Biochemist: What surface does this nanobody cover on its target, a bacterial DUF488 domain-containing protein?

The target sequence is: MIRIKRVYEAPAPDDGPRFLVDRLWPRGLKKEELQLAGWLKEVAPSDALRHWFGHDSAKWEEFCQRYYAELETNSVAWQPLLDMARRQSITLLCSAHDKEHNNAVALRLFLESRIDDGH

The starting nanobody is: QVQLVESGGGLVQPGGSLRLSCAASGSTSRYLGRGWYRQAPGKQRELVAHIFSFGLTLYADSVKGRFTISRDNAKNTVYLQMNSLKPEDTAVYYCNEMRIERGPDSGGYGPIEKSWGQGTQVTVSS

Computed backbone of the complex, before any changes:
């Protein structure tokens, strides 16, 4: 199971390993407060893509298309996440305000499509 | 409750083609996507292709250029066109649907649920 939390939401025991998937560090938070297993800047959208998207939900489909193209050319960055998510719950952390259209939602959809948890 | 029924599997020679269909019933308004997965004997189930509710498609590297996922929303059906089939493509192929459970404050963060079909056998052999 892959969870998403905003970086301002409290850690919980059932979060499992916690990964920051934003390229930029969240404002106002210290490393100790996030309880990260890792800061995975390489899975975040490129700076160019992030700036182009600008949190504009009208661009959501094209954002996902471009973001998934970036992920597909950088599987070394996300394969460990996928492998871990097959074995245990993990939590993706992001700072975005929009809970529908942000990079963590897009990344979770990408990873979940690759998880074979049915029998 | 979503029910998924696969069809179109069979035995073909290397280089042949098959088209798989997955008809869904008991629809939901929070559907996120449908995909095709395969499982060969003794292996883990793996992604073959996925089509999201917003239209974007994903493919496993091993099938890119040979397989095409598509959908017919009027028939609530997803297709997998498989061309240039190889013996390595031999597997049971499963259709899946992803949905999200929405709570008052969850947005796109709610739990993801998956439904699976019963599978259809594809065998590529000379």
């Amino acid at each position: 199971m892959i969870r998403i939390k905003r970086v301002y939401e409290a850690p919980a025991p059932d979060d499992g390993p916690r990964f920051l998937v934003d390229r930029l560090w969240p404002r106002g938070l210290k490393k100790e407060e996030l309880q990260l297993a890792g800061w995975l800047k390489e899975v975040a959208p490129s700076d160019a893509l992030r700036h182009w998207f600008g949190h504009d939900s009208a661009k959501w489909e094209e954002f996902c298309q471009r973001y998934y193209a970036e992920l597909e050319t950088n599987s070394v960055a996300w394969q460990p996440l996928l492998d871990m998510a097959r074995r245990q719950s993990i939590t993706l952390l992001c700072s975005a305000h929009d809970k529908e259209h942000n990079n963590a939602v897009a990344l979770r959809l990408f990873l979940e499509s690759r998880i074979d948890d049915g029998h | 409750q979503v029910q998924l029924v696969e069809s179109g599997g069979g035995l073909v020679q290397p280089g042949g083609s098959l088209r798989l269909s997955c008809a869904a019933s008991g629809s939901t308004s929070r559907y996120l996507g449908r995909g095709w997965y395969r499982q060969a004997p003794g292996k883990q189930r793996e992604l073959v292709a996925h089509i999201f509710s917003f239209g974007l498609t994903l493919y496993a590297d091993s099938v890119k250029g040979r397989f095409t996922i598509s959908r017919d929303n009027a028939k609530n059906t997803v297709y997998l066109q498989m061309n240039s089939l190889k013996p390595e493509d031999t597997a049971v192929y499963y259709c899946n649907e992803m949905r999200i459970e929405r709570g008052p404050d969850s947005g796109g963060y709610g739990p993801i649920e998956k439904s699976w079909g019963q599978g259809t056998q594809v065998t590529v052999s000379s």

Structural biologist: A mostly helical face. CDR2 lies against target Tyr68 and its neighbours, the framework meets target Ser113 and Asp116, and CDR3 reaches target Ile4, Lys99 and Arg108. Numbering runs sequentially along each chain, without an antibody scheme. Every structure and every effect on binding here is computed rather than measured.

Biochemist: Each round edits the best design so far, the parent. What happens with F54L plus I100E?

Structural biologist: Binder Phe54 rests against target Glu61 and Cys64, while binder Ile100 only grazes target Arg108. The pair is predicted to diminish binding sharply. No reliable pose emerges, and the edits' effects cannot be separated.

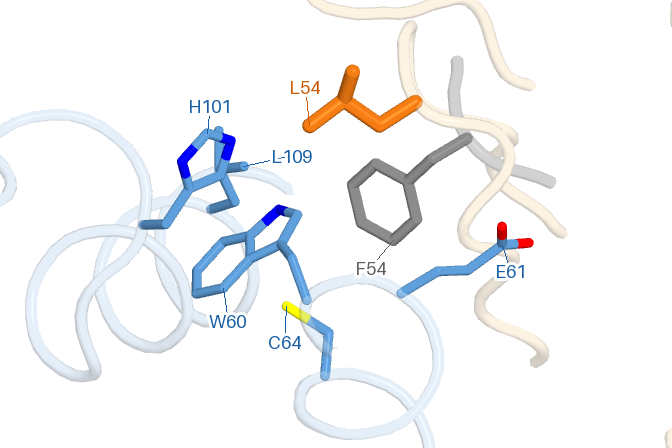
F54L near target Glu61, Cys64 and Leu109, with the old side chain gray, the new one orange and target residues blue. Only one of the repeated predictions is pictured each time, with dashes for its possible hydrogen bonds; the text follows the consensus of the predictions, so the two can differ.

Biochemist: What about Y109F in CDR3?

Structural biologist: Binder Tyr109 contacts target Ile4, Lys99 and Val105, and hydrogen-bonds to Asn102 and, through its backbone, Arg108. Computed binding goes up, making this the parent. Phenylalanine loses those bonds but keeps the packing and adds target Lys5 and Arg6, while binder Met98 gains target Ser113. The ring's packing may matter more than the hydroxyl.

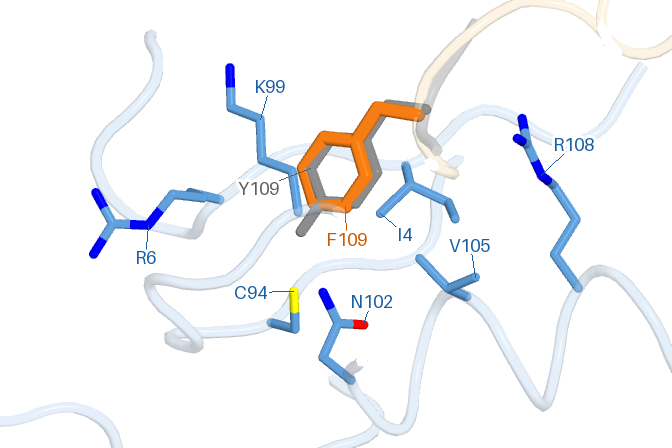
Y109F among target Ile4, Arg6, Lys99, Asn102 and Val105.

Biochemist: And F52L in CDR2?

Structural biologist: Binder Phe52 touches target Tyr68, Leu109 and Ser113. Predicted binding is essentially unchanged, so the parent stays. Leucine retains only target Leu109, but the backbones of binder Gly108 and Phe109 gain hydrogen bonds to target Glu100 and Arg108, respectively, which may compensate.

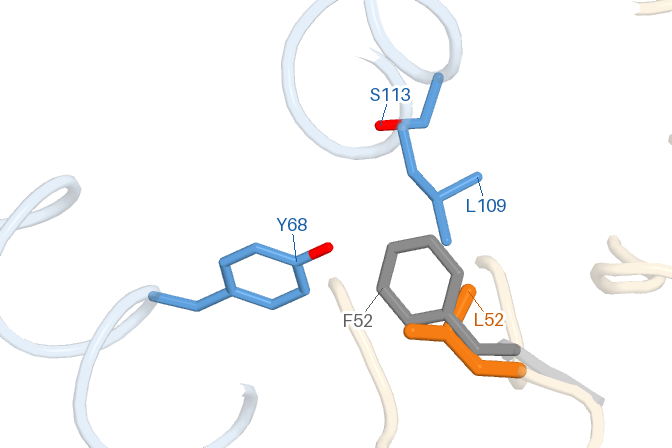
F52L beside target Tyr68, Leu109 and Ser113.

Biochemist: How do L58F and G103S fare together?

Structural biologist: Binder Leu58 sits against target Tyr68 and Phe110; binder Gly103 has no persistent target contact. Predicted binding is greatly reduced, and the complex cannot be placed confidently. A larger ring might crowd the target's aromatics, or serine might restrict CDR3.

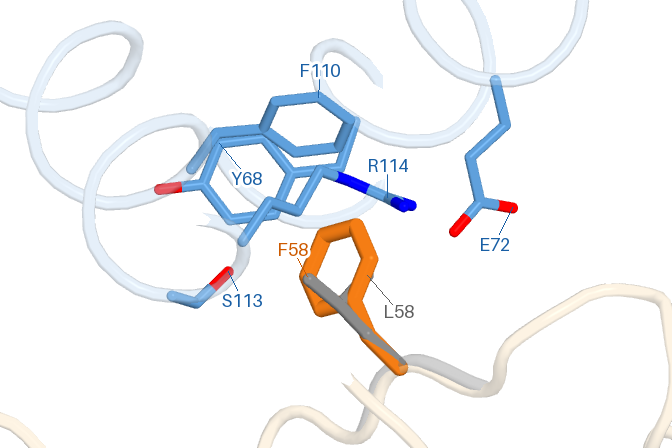
L58F laid onto the parent's pose, near target Tyr68, Phe110 and Arg114.

Biochemist: What does F109E do?

Structural biologist: Binder Phe109 lies against target Ile4, Lys5, Arg6, Lys99 and Val105. The edit is predicted to impair binding severely, leaving no dependable pose. Despite the basic residues nearby, this site probably prefers a broad ring to a carboxylate, which is costly to shield from water.

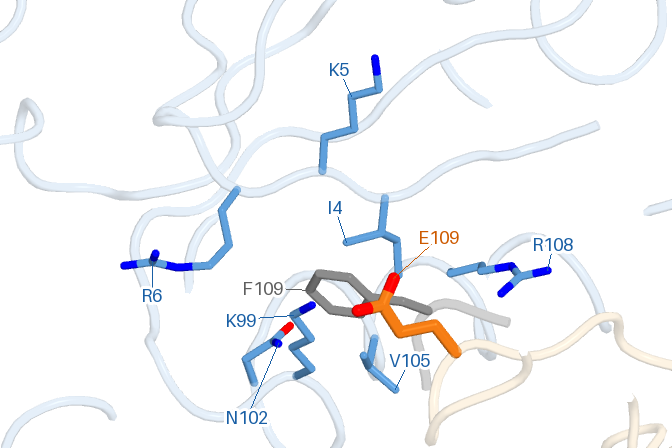
F109E among target Ile4, Lys5, Arg6, Lys99 and Val105.

Biochemist: And P104K with G107H, both in CDR3?

Structural biologist: Binder Pro104 makes no lasting target contact, and Gly107 just brushes target Lys99 and Glu100. Computed binding goes down steeply. Histidine meets target Lys99, the new lysine finds no steady partner, and the pose shifts, with binder Arg45 losing its packing against target Asp116. Either edit might reshape the loop.

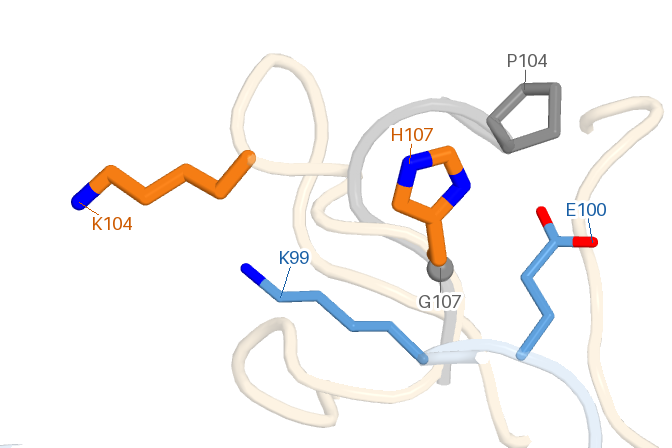
G107H and P104K, with target Lys99 and Glu100.

Biochemist: What about the neighbouring G108E?

Structural biologist: The backbone of binder Gly108 hydrogen-bonds to target Arg108 and to the backbone of target Lys99. The edit is computed to be highly unfavorable. There is no trustworthy pose to inspect, but such a close backbone approach may need glycine's small size and flexibility.

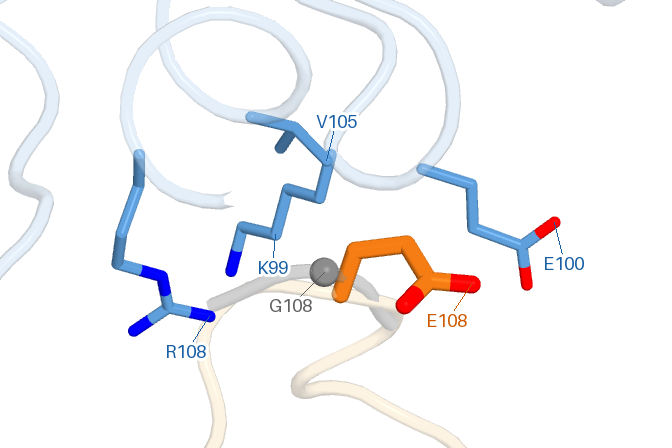
G108E near target Lys99, Glu100, Val105 and Arg108.

Biochemist: What comes of F54L combined with F109Q?

Structural biologist: In this parent, binder Phe54 touches target Glu61, Cys64 and Leu109, and binder Phe109 covers the patch around target Ile4 and Val105. The combination is predicted to diminish binding greatly, and its placement is uncertain. Losing either ring could be responsible.

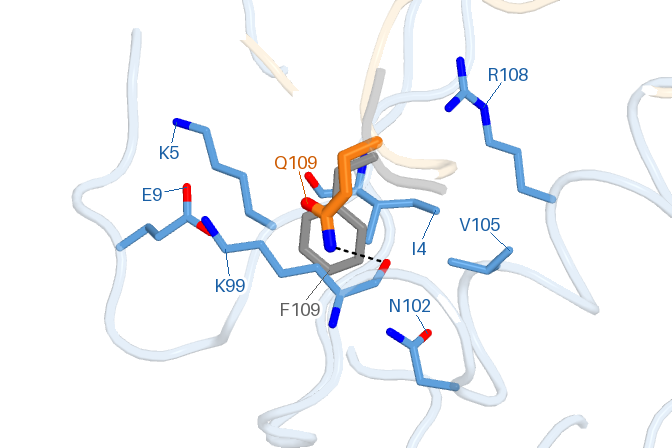
F109Q among target Ile4, Lys5, Lys99 and Val105.

Biochemist: And M98Q?

Structural biologist: Binder Met98, in CDR3, leans on target Glu112 and Ser113. Predicted binding is strongly reduced, with no reliable pose. Glutamine is similar in length but more polar, so methionine's nonpolar packing probably matters even beside polar residues.

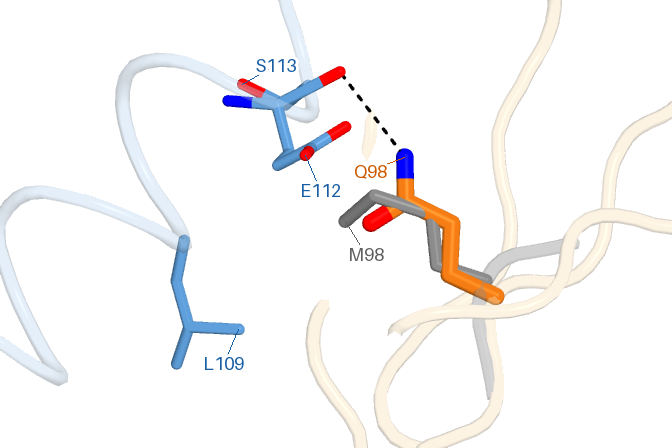
M98Q beside target Leu109, Glu112 and Ser113.

Biochemist: How about H50G with F54L?

Structural biologist: Binder His50 contacts target Ser113, and binder Phe54 still meets target Glu61, Cys64 and Leu109. Computed binding goes down sharply, and no convincing arrangement results. Both edits remove bulk from CDR2, possibly leaving gaps, but neither is isolated.

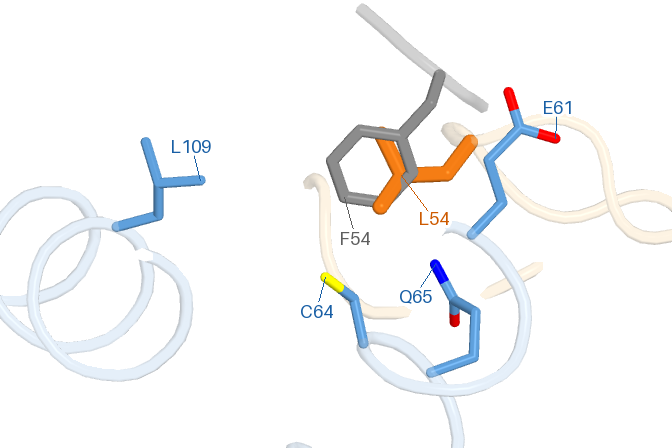
F54L near target Glu61, Cys64, Gln65 and Leu109.

Biochemist: What does R34M do in CDR1?

Structural biologist: Binder Arg34 has no consistent contact with the target. The edit is predicted to boost binding and joins Y109F in the parent. Methionine has no consistent contact either, so the contacts do not explain the gain.

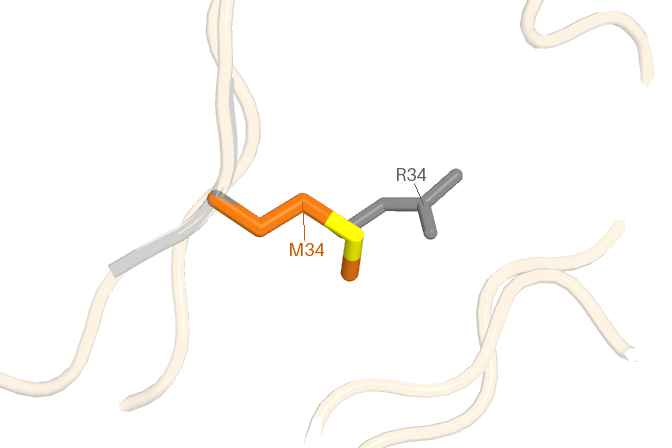
R34M, with no target residue close enough to be drawn.

Biochemist: And L56S together with the reversal F109Y?

Structural biologist: Binder Leu56 rests on target Gln65 and Tyr68, while binder Phe109 occupies its patch around target Ile4. Predicted binding is improved, and both edits enter the parent. Serine keeps leucine's partners and adds a hydrogen bond to the backbone of target Gln65. Tyrosine regains the bonds to target Asn102 and Arg108 but gives up Lys5 and Arg6, and binder Met98 loses target Ser113. The added hydrogen bonds may outweigh the lost packing, though neither edit can take the credit alone.

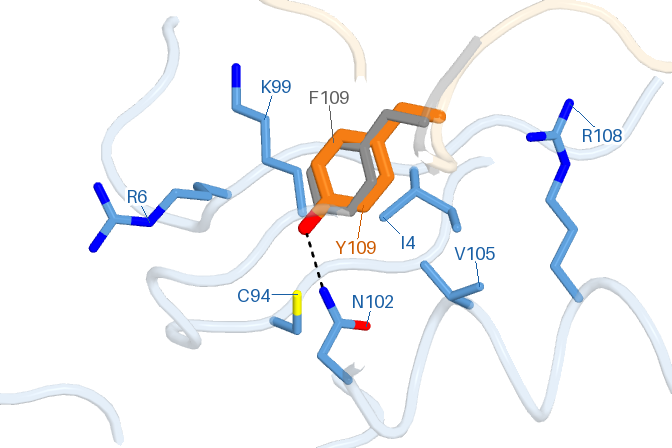
F109Y among target Ile4, Lys99, Asn102, Val105 and Arg108.

Biochemist: What happens with S56N?

Structural biologist: Binder Ser56 touches target Gln65 and Tyr68 and bonds to the former's backbone. The edit is computed to be strongly unfavorable, without a credible pose. Since leucine also fits here, size alone seems an unlikely cause; the amide may lack suitably placed hydrogen-bond partners.

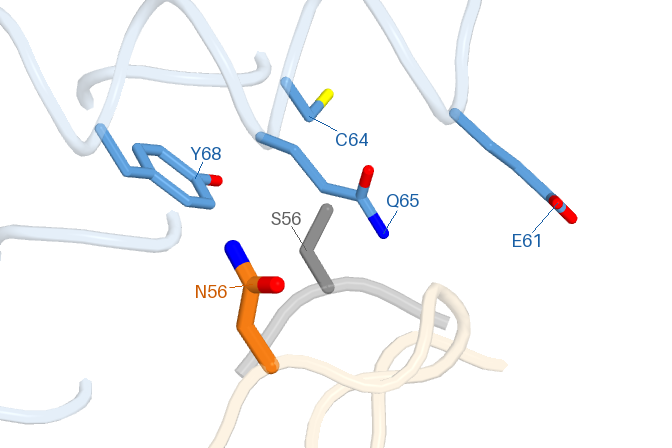
S56N near target Cys64, Gln65 and Tyr68.

Biochemist: And I112L in CDR3?

Structural biologist: Binder Ile112 lies against target Arg108 and Glu112. The edit is predicted to impair binding greatly. The new contacts are uncertain, but because these side chains are isomers, the position of the branch probably matters for packing or loop shape.

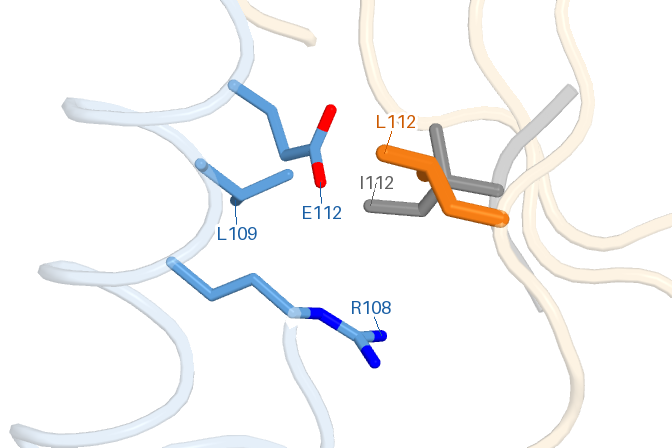
I112L beside target Arg108, Leu109 and Glu112.

Biochemist: What about Y109N?

Structural biologist: Binder Tyr109 again contacts target Ile4, Lys99 and Val105 and bonds to Asn102 and Arg108. Computed binding goes down, so the parent stays. Asparagine keeps only target Ile4, touching it and hydrogen-bonding to its backbone. It seems too small to span the patch that either ring covers.

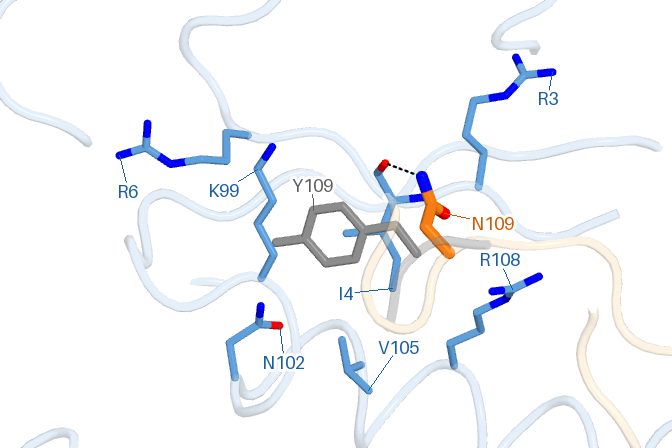
Y109N among target Ile4, Lys99, Asn102 and Val105.

Biochemist: Which design comes out best overall?

Structural biologist: The one carrying R34M and L56S, with binder Tyr109 restored. Its predicted binding is greatly improved over the start, and the modelled interface is moderately confident.

Its sequence is: QVQLVESGGGLVQPGGSLRLSCAASGSTSRYLGMGWYRQAPGKQRELVAHIFSFGSTLYADSVKGRFTISRDNAKNTVYLQMNSLKPEDTAVYYCNEMRIERGPDSGGYGPIEKSWGQGTQVTVSS

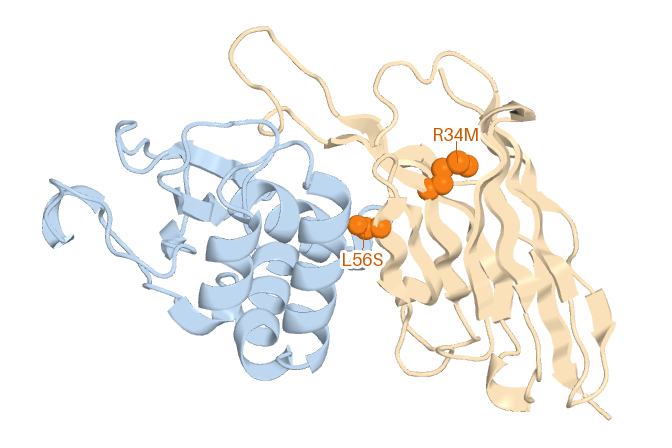
The final complex, with the target pale blue, the binder pale orange and the side chains changed by R34M and L56S as orange spheres.

Biochemist: So what does this target want from a binder?

Structural biologist: In CDR3, the predictions favor an aromatic ring at 109 against target Ile4, Lys99 and Val105, glycine at 108 for backbone bonding, and Met98 and Ile112 against the helix bearing target Glu112. In CDR2, they favor nonpolar packing around target Tyr68 and Leu109, with leucine tolerated at binder position 52. Keeping binder His50, Phe54 and Leu58 looks prudent, and Ser56 suits the backbone of target Gln65, though that evidence comes from paired edits. Binder Met34 is favored without steady target contact. The predictions argue against glutamate at binder positions 108 or 109, amide side chains at 56, 98 or 109, and even leucine in place of Ile112.